The binding site on this cyclophilin-like domain-containing protein from Bacillota poses a problem of mixed chemistry. Aromatic side chains (Y44, Y52, Y75, W78) lie among acidic ones (E42, E48, D79, D80), bordered by polar loops at S45–T46 and P87–G90. A binder must cover the rings without stranding charges or hydrogen-bonding groups that would otherwise be solvated.

Target sequence: MPAAEQLVRVTDSQGTTLTLHLNGSPAAKDLCAQLPLDIAVENYSTNEKIFYPPKKLNTADTPMAKPKVGMVAYYAPWDDVVLFYAPLNGGELYELGYVEEDAGQIEKLSGTLHIEQVHP

Starting design, a helical minibinder of 74 residues: MSNEERMRAKFERVKSDPEIRALFSDEELEEIIDEVLELLKENGFEKMSEKELKEQAKLFQVYLIAKAKMEAAQ

In silico complex, binder last:
Amino acid sequence: MPAAEQLVRVTDSQGTTLTLHLNGSPAAKDLCAQLPLDIAVENYSTNEKIFYPPKKLNTADTPMAKPKVGMVAYYAPWDDVVLFYAPLNGGELYELGYVEEDAGQIEKLSGTLHIEQVHP
Amino acid sequence: MSNEERMRAKFERVKSDPEIRALFSDEELEEIIDEVLELLKENGFEKMSEKELKEQAKLFQVYLIAKAKMEAAQ
Repeated sequence: MPAAEQLVRVTDSQGTTLTLHLNGSPAAKDLCAQLPLDIAVENYSTNEKIFYPPKKLNTADTPMAKPKVGMVAYYAPWDDVVLFYAPLNGGELYELGYVEEDAGQIEKLSGTLHIEQVHP
Repeated sequence: MSNEERMRAKFERVKSDPEIRALFSDEELEEIIDEVLELLKENGFEKMSEKELKEQAKLFQVYLIAKAKMEAAQ
């Protein structure tokens, strides 16, 4: 399975659409194995959109993130996937990939997400 | 990792939270987190499920924002 070319499509109930480029880490593969999902998105603080996959992601051998806007990450203490739309102060995060679209598209996400793997 | 370390990790999300960091210093957050964890230990926190603890950590973030805003309005 190509690491840099796992594509995931996220669509919210308002029609906002994002493409996630997921890496080949064990945590990213565990997320993909749970798709498709219909799941609530929540806002956290002033910089994060988060959702809770039904099953915990395996973080063994998954690289720790260098946080940046547009990153897709996993925060193991809460078991949530995070999409960052504004600067962050660091933290103990596992890198899953990045969002193709800009921060403003991420910030618009609301309601229920439909999340599915894109197959060429 | 000890039980206390796992519990602390759930509450410590606020230390990297930019909204909280605008309202509280590192020292203030460490003190408040220490107090919350001690209170949980005294009241048998080992009986709370992982789900209940995550909900408490979410509420903790909301509580800190509300506390700071109420104090600023006085």

Helices 1 and 4 of the binder face the aromatic and acidic residues, while the start of helix 2 meets the target's T46, N47 and N89. All structures and binding effects described here come from computation, and none is measured. Each candidate is compared with the parent sequence, meaning the best design up to that point. Substituted positions always belong to the binder.

## Candidate 1

The substitution is R to F at position 13, in helix 1. R13 lies against the target's Y44, Y75 and W78 and forms salt bridges with E48 and D80. The candidate is predicted to bind far more weakly, and the starting design remains the parent. No reliable complex emerges. Phenylalanine could suit the aromatic neighbours, but it probably leaves the acidic groups covered and without a counter-charge.

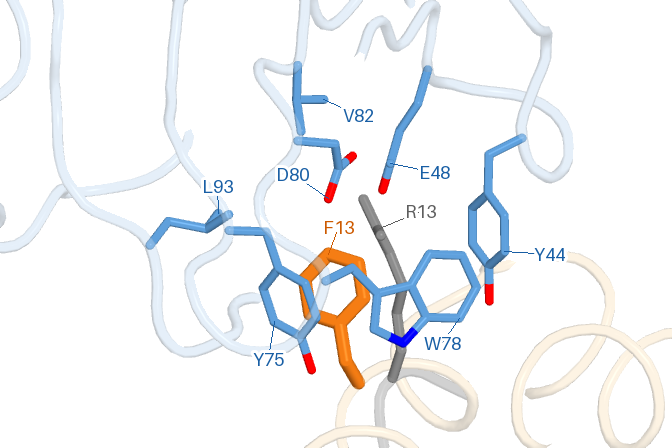
R to F at position 13, overlaid on the parent's pose near Y44, E48, Y75, W78 and D80, with the old side chain gray, the new one orange and target residues blue. In every panel, a dashed line is a polar contact in that particular model; some don't hold up in repeat predictions, and the text doesn't count them.

## Candidate 2

Q to I at position 61 replaces a helix 4 residue that rests on the target's Y44. Predicted affinity falls sharply, and the substitution is dropped. The binder cannot be placed with confidence. A short, β-branched hydrocarbon may fit poorly where a flexible, polar-tipped chain lies beside the Y44 ring and the S45 loop.

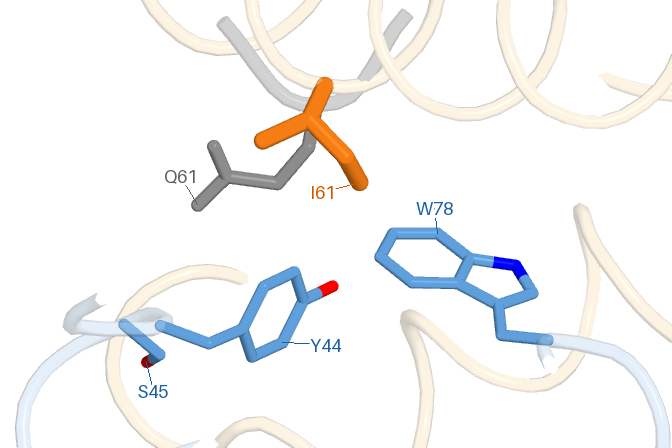
Q to I at position 61, overlaid on the parent's pose near the target's Y44, S45 and W78.

## Candidate 3

In helix 2, R to Y at position 21 changes a side chain that touches the target's N89. This candidate underperforms in silico and is not retained. Its binding mode is uncertain, so any explanation is tentative, but a large, rigid phenol may be hard to accommodate beside this loop.

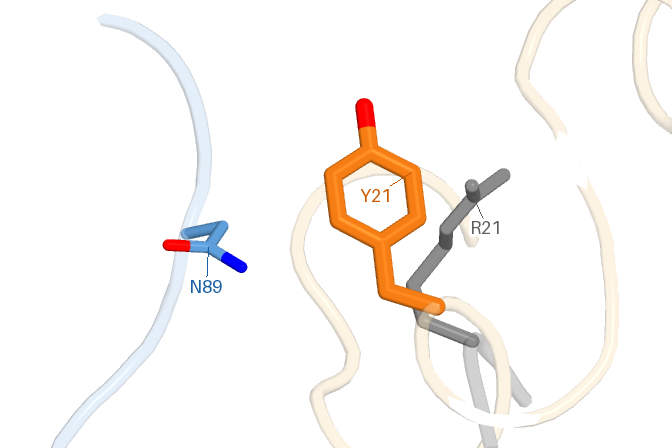
R to Y at position 21, beside the target's N89.

## Candidate 4

Four substitutions come together: K to E at position 10, P to M at position 18, A to I at position 57 and K to R at position 58. K10, A57 and K58 all touch the target's W78, and K10 also shares a backbone hydrogen bond with it. K58 additionally pairs with E42 and hydrogen-bonds to Y52, while P18 sits against N47.

The candidate is predicted to bind much more weakly, and the set is discarded. No dependable pose is found. Charge reversal near an acidic surface, crowding of W78 and loss of the proline that begins helix 2 are all plausible causes that cannot be separated here.

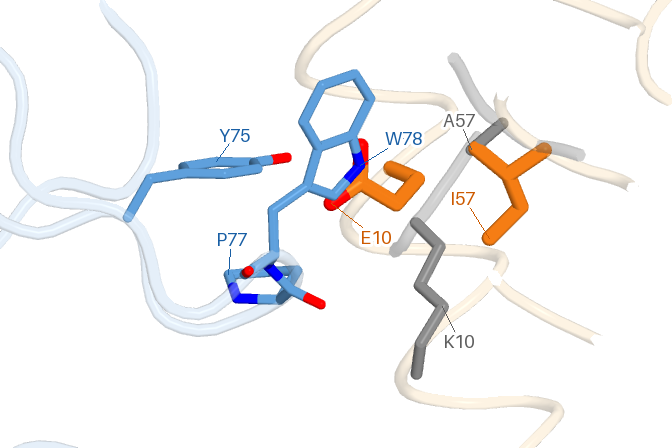
K to E at position 10 and A to I at position 57, overlaid on the parent's pose near the target's Y75, P77 and W78.

## Candidate 5

R to H at position 21 again replaces the arginine that contacts the target's N89. Predicted affinity rises, and this candidate becomes the parent sequence.

H21 itself makes no persistent contact, but the binder shifts. Its R6 now lies on W78 and forms hydrogen bonds involving the backbone at P77 and W78. Meanwhile A9 leaves P77, K10 loses its hydrogen bond to W78, and R13 leaves Y44. Histidine is smaller than arginine or tyrosine and may let the binder settle differently, so the benefit appears indirect.

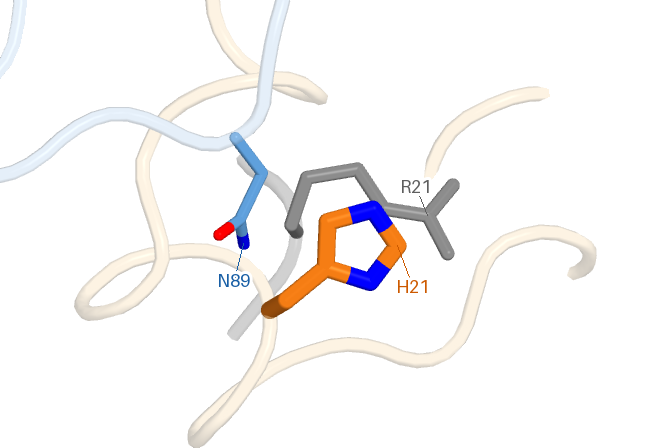
R to H at position 21, beside the target's N89.

## Candidate 6

The substitution is M for the central arginine: R to M at position 13. In the current parent, R13 bridges to the target's E48 and D80 and touches Y75. The candidate underperforms by a wide margin in silico and is set aside, with no credible complex modelled. Methionine keeps a long, flexible chain, which suggests that shape cannot make up for the missing cationic, hydrogen-bonding tip.

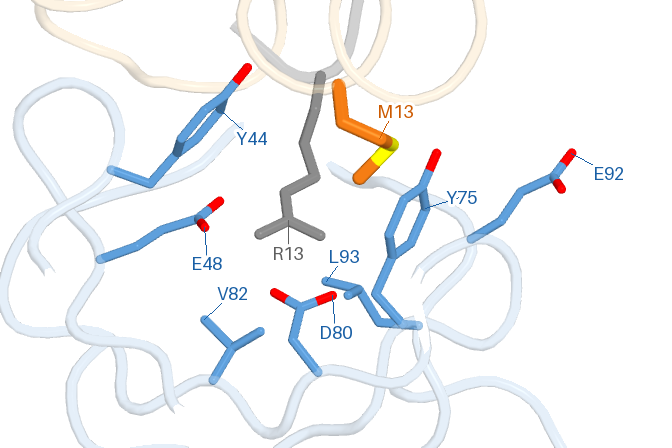
R to M at position 13, overlaid on the parent's pose near the target's Y44, E48, Y75 and D80.

## Candidate 7

Q to L at position 56 alters a helix 4 residue with no lasting target contact. The candidate is predicted to bind more weakly, so Q56 stays. L56 does not engage the target either, yet the binder slides back toward its starting arrangement: R6 releases P77 and W78, while A9, K10 and R13 recover their earlier contacts. The local contacts do not explain this shift.

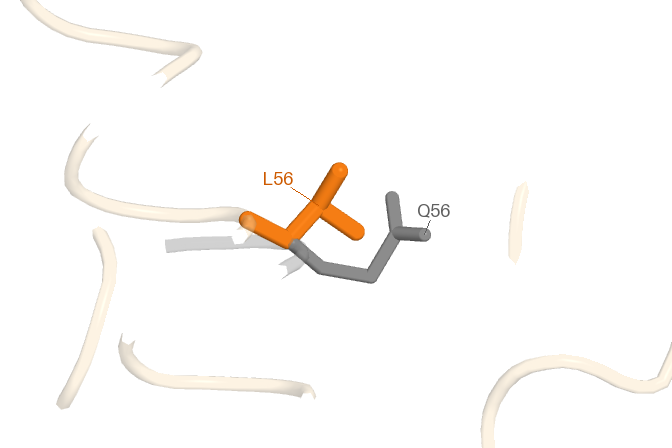
Q to L at position 56, with the parent binder overlaid on the new pose and no target residue close enough to draw.

## Candidate 8

L to F at position 53 enlarges a helix 4 side chain that only grazes the target's W78. Predicted affinity falls, and the parent is unchanged. F53 does reach W78, and the binder's D17 gains contact with S45. However, R6 no longer rests on W78, K10 loses a hydrogen bond to Y52, and K58 loses its packing against E42. The added ring seems to gain its contact at the expense of others.

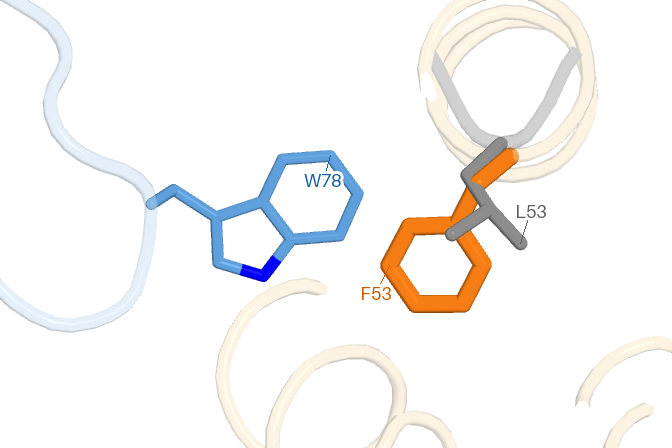
L to F at position 53, beside the target's W78.

## Candidate 9

R to E at position 13 reverses the charge of the residue that pairs with the target's E48 and D80 and lies against Y75. Predicted affinity drops steeply, and R13 is kept. No trustworthy pose is obtained, as might be expected from placing a carboxylate among other carboxylates. The aromatic, aliphatic and acidic replacements share one likely defect, the absence of positive charge.

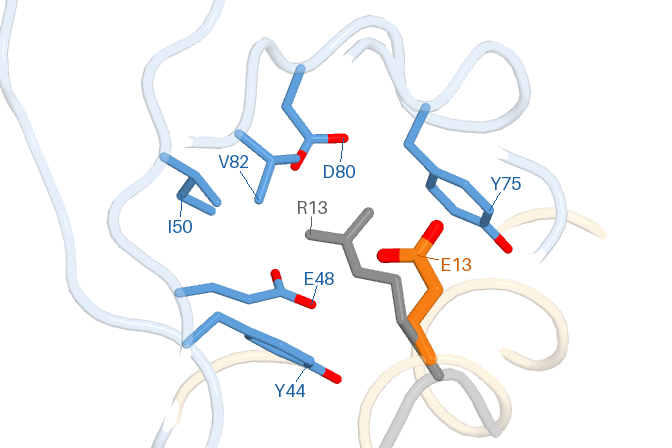
R to E at position 13, overlaid on the parent's pose near the target's Y44, E48, Y75 and D80.

## Candidate 10

At the end of helix 1, S to E at position 16 changes a residue whose main chain hydrogen-bonds to that of the target's N89. The candidate outperforms the parent in silico and replaces it.

E16 keeps that bond, adds one to the G90 backbone and lies across G90 and G91. Glycines leave the main chain accessible, which probably rewards a long hydrogen-bond acceptor. Elsewhere D17 gains contact with S45, while the K10 hydrogen bond to Y52 and the R13 salt bridge to D80 are lost.

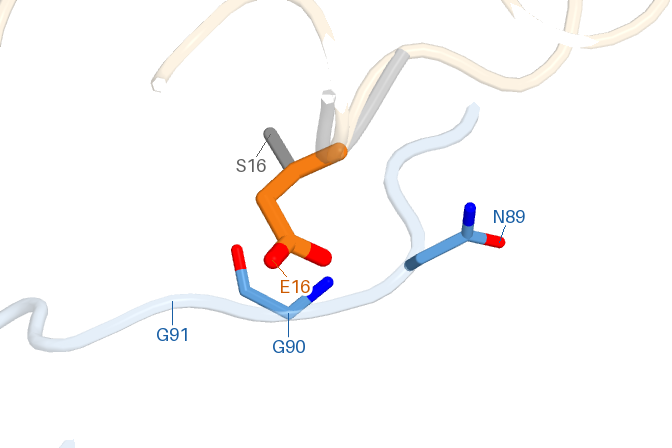
S to E at position 16, beside the target's N89, G90 and G91.

## Candidate 11

E to T at position 16 shortens the side chain that spans the target's G90 and G91. The candidate is predicted to bind more weakly, and E16 remains for now. T16 preserves the main-chain bond to N89 and touches G90, but loses the hydrogen bond to G90 and the contact with G91. P18 also leaves N89. Although K10 regains Y52 and R13 regains Y44 and D80, the reduced hold on the loop apparently matters more in this pose.

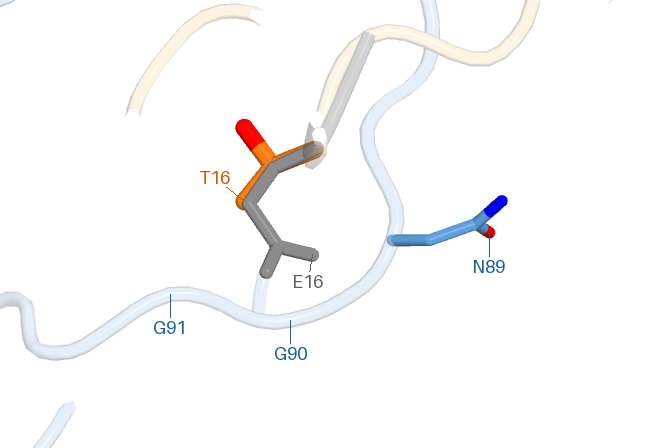
E to T at position 16, beside the target's N89, G90 and G91.

## Candidate 12

K to R at position 54 conserves the charge of a helix 4 residue lying against the target's Y52 and W78. Predicted affinity falls markedly, and the substitution is not adopted. The modelled complex is too uncertain to give contacts. The broader guanidinium group may fit poorly in this parent's arrangement, but the cause is unresolved.

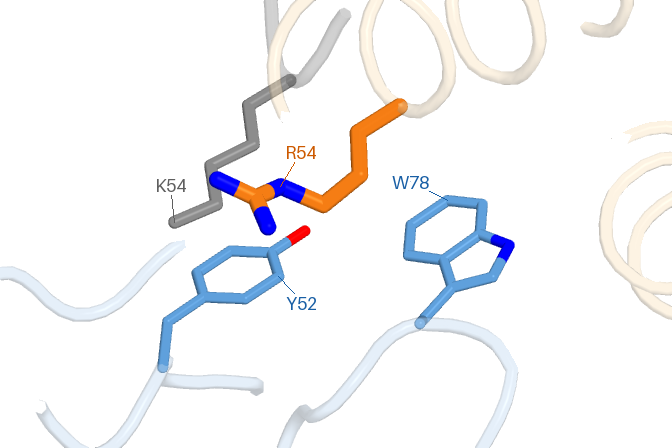
K to R at position 54, overlaid on the parent's pose near the target's Y52 and W78.

## Candidate 13

The substitution is Q to R at position 61. Q61 here touches the target's Y44 and hydrogen-bonds to the S45 backbone. The candidate underperforms in silico, leaving the parent in place.

R61 contacts both Y44 and S45 and hydrogen-bonds to the latter, but the binder moves. M1 leaves P77 and R6 loses its hydrogen bonds to P77 and W78, with A9 and K10 taking over. The local fit looks reasonable, so the cost may lie in this rearrangement.

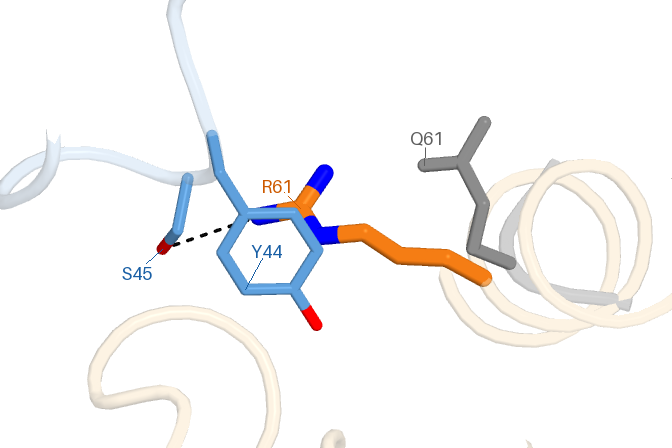
Q to R at position 61 beside the target's Y44 and S45, with the parent binder overlaid on the new pose.

## Candidate 14

E to R at position 12 reverses a charge in helix 1 that has no regular partner on the target. The candidate is predicted to bind more weakly and is not carried forward. R12 also stays clear of the target, and the contacts offer no explanation. Extra positive charge evidently need not help, even near an acidic site.

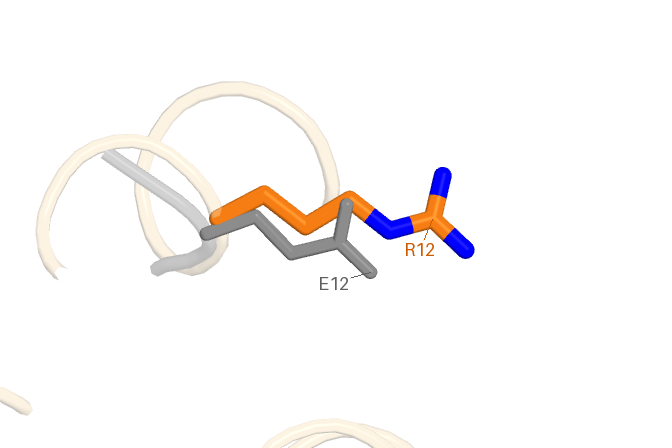
E to R at position 12, with no target residue close enough to draw.

## Candidate 15

This candidate combines E to S at position 16, A to E at position 22, K to R at position 54 and Q to R at position 61. In the parent, E16 holds the target's N89–G91 loop and A22, in helix 2, makes no sustained contact. K54 lies on Y52 and W78, and Q61 meets Y44 and S45. The candidate is predicted to bind more tightly and becomes the parent sequence.

S16 keeps the main-chain bond to N89 and touches L88, while E22 has no steady partner. R54 lies on Y52 and W78 and hydrogen-bonds to the W78 backbone, and R61 engages Y44 and S45. The binder shifts so that K10 replaces R6 in bonding to P77 and W78, M1 leaves P77, and R13 returns to Y44.

Each arginine lowers predicted affinity when introduced alone, and S16 undoes an earlier gain. The substitutions therefore seem to depend on one another, and none can be credited individually.

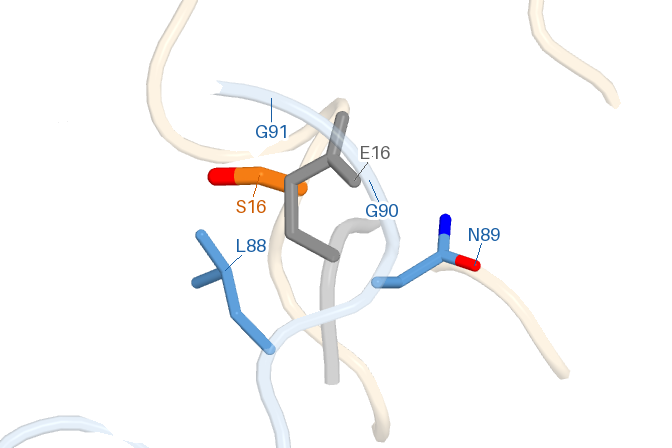
E to S at position 16, beside the target's L88, N89, G90 and G91.

## Candidate 16

The substitutions are E to N at position 12, D to Q at position 17, E to I at position 19 and A to S at position 57. E12 only brushes the target's Y75. D17, in the loop after helix 1, rests on Y44 and hydrogen-bonds to Y44 and S45, while E19 touches T46 and A57 touches W78.

Predicted affinity falls a long way, no convincing pose is found, and the parent stands. Disruption of the short-range hydrogen bonds of D17 is one plausible cause, though the other substitutions may contribute.

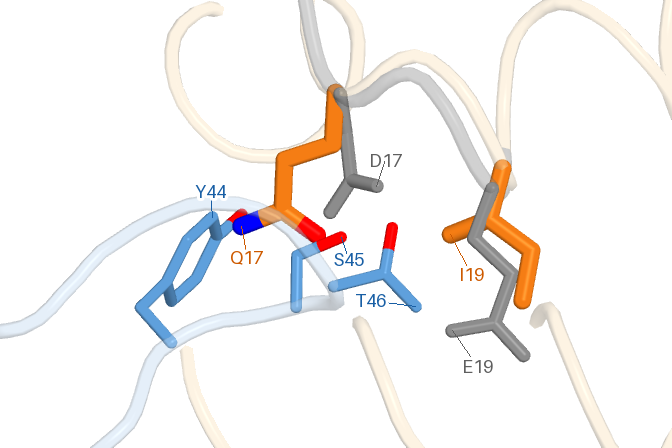
D to Q at position 17 and E to I at position 19, overlaid on the parent's pose near the target's Y44, S45 and T46.

## Candidate 17

Here the substitutions are K to H at position 10, P to A at position 18, E to N at position 50 and K to Q at position 58. K10 binds the target's P77 and W78, and P18 rests on N47. E50 lies close to the like-charged D79, and K58 pairs with E42 while touching W78.

The candidate strongly underperforms in silico and is not kept. H10 still contacts and hydrogen-bonds to W78, and N50 trades the apparent repulsion for a hydrogen bond to the P77 backbone. A9 gains contacts with Y75 and P77. However, Q58 loses the salt bridge, A18 only skims S45–N47, and K15 and S16 detach from L88–N89. These losses probably outweigh the gains, although no single substitution can be blamed.

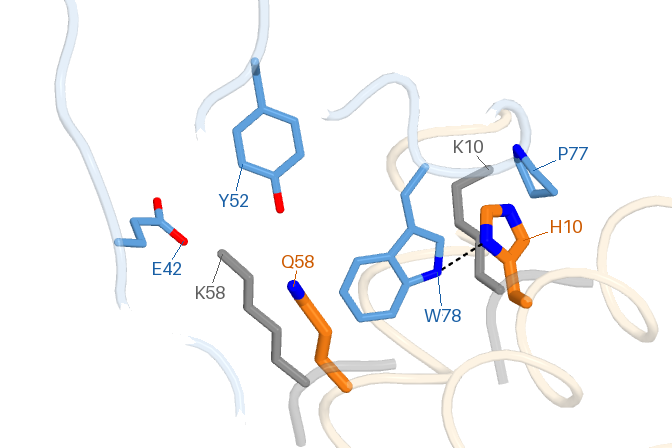
K to H at position 10 and K to Q at position 58, near the target's E42, Y52, P77 and W78.

## What the predictions favor

The best design is candidate 15, which is predicted to bind far more tightly than the starting design and has a confidently modelled interface. It differs from the start by H21, E22, R54 and R61.

Final sequence: MSNEERMRAKFERVKSDPEIHELFSDEELEEIIDEVLELLKENGFEKMSEKELREQAKLFRVYLIAKAKMEAAQ

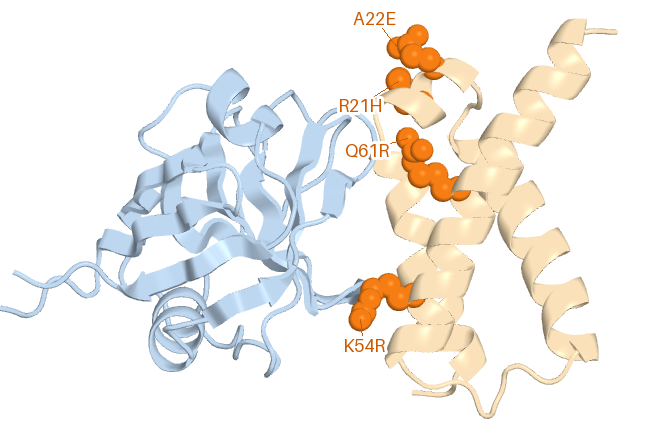
The final complex, with the target pale blue, the binder pale orange and side chains that differ from the start shown as orange spheres.

The predictions most clearly favor arginine at binder position 13, where it lies against the target's Y44, Y75 and W78 while pairing with E48 and D80. Around W78 they favor the long cationic chains of K10, R54 and K58 together with a small A57, and K58 also pairs with E42. The support for K10, A57 and K58 comes from contacts and grouped substitutions only.

The loops appear to want polar partners. The binder's D17 and R61 serve Y44 and S45, and P18 and E19 cover N47 and T46. Backbone hydrogen bonds from K15 and S16 hold N89, as does a hydrogen bond from the compact H21 in the final pose. R54 and R61 are favored only within the final combination, and the best residue at position 16 also seems to depend on its context.

The predictions argue against removing the positive charge at position 13, adding a large ring at 21 or 53, and placing a branched hydrophobic residue at 61. They also caution against treating positions outside the interface, such as 12 and 56, as free to change.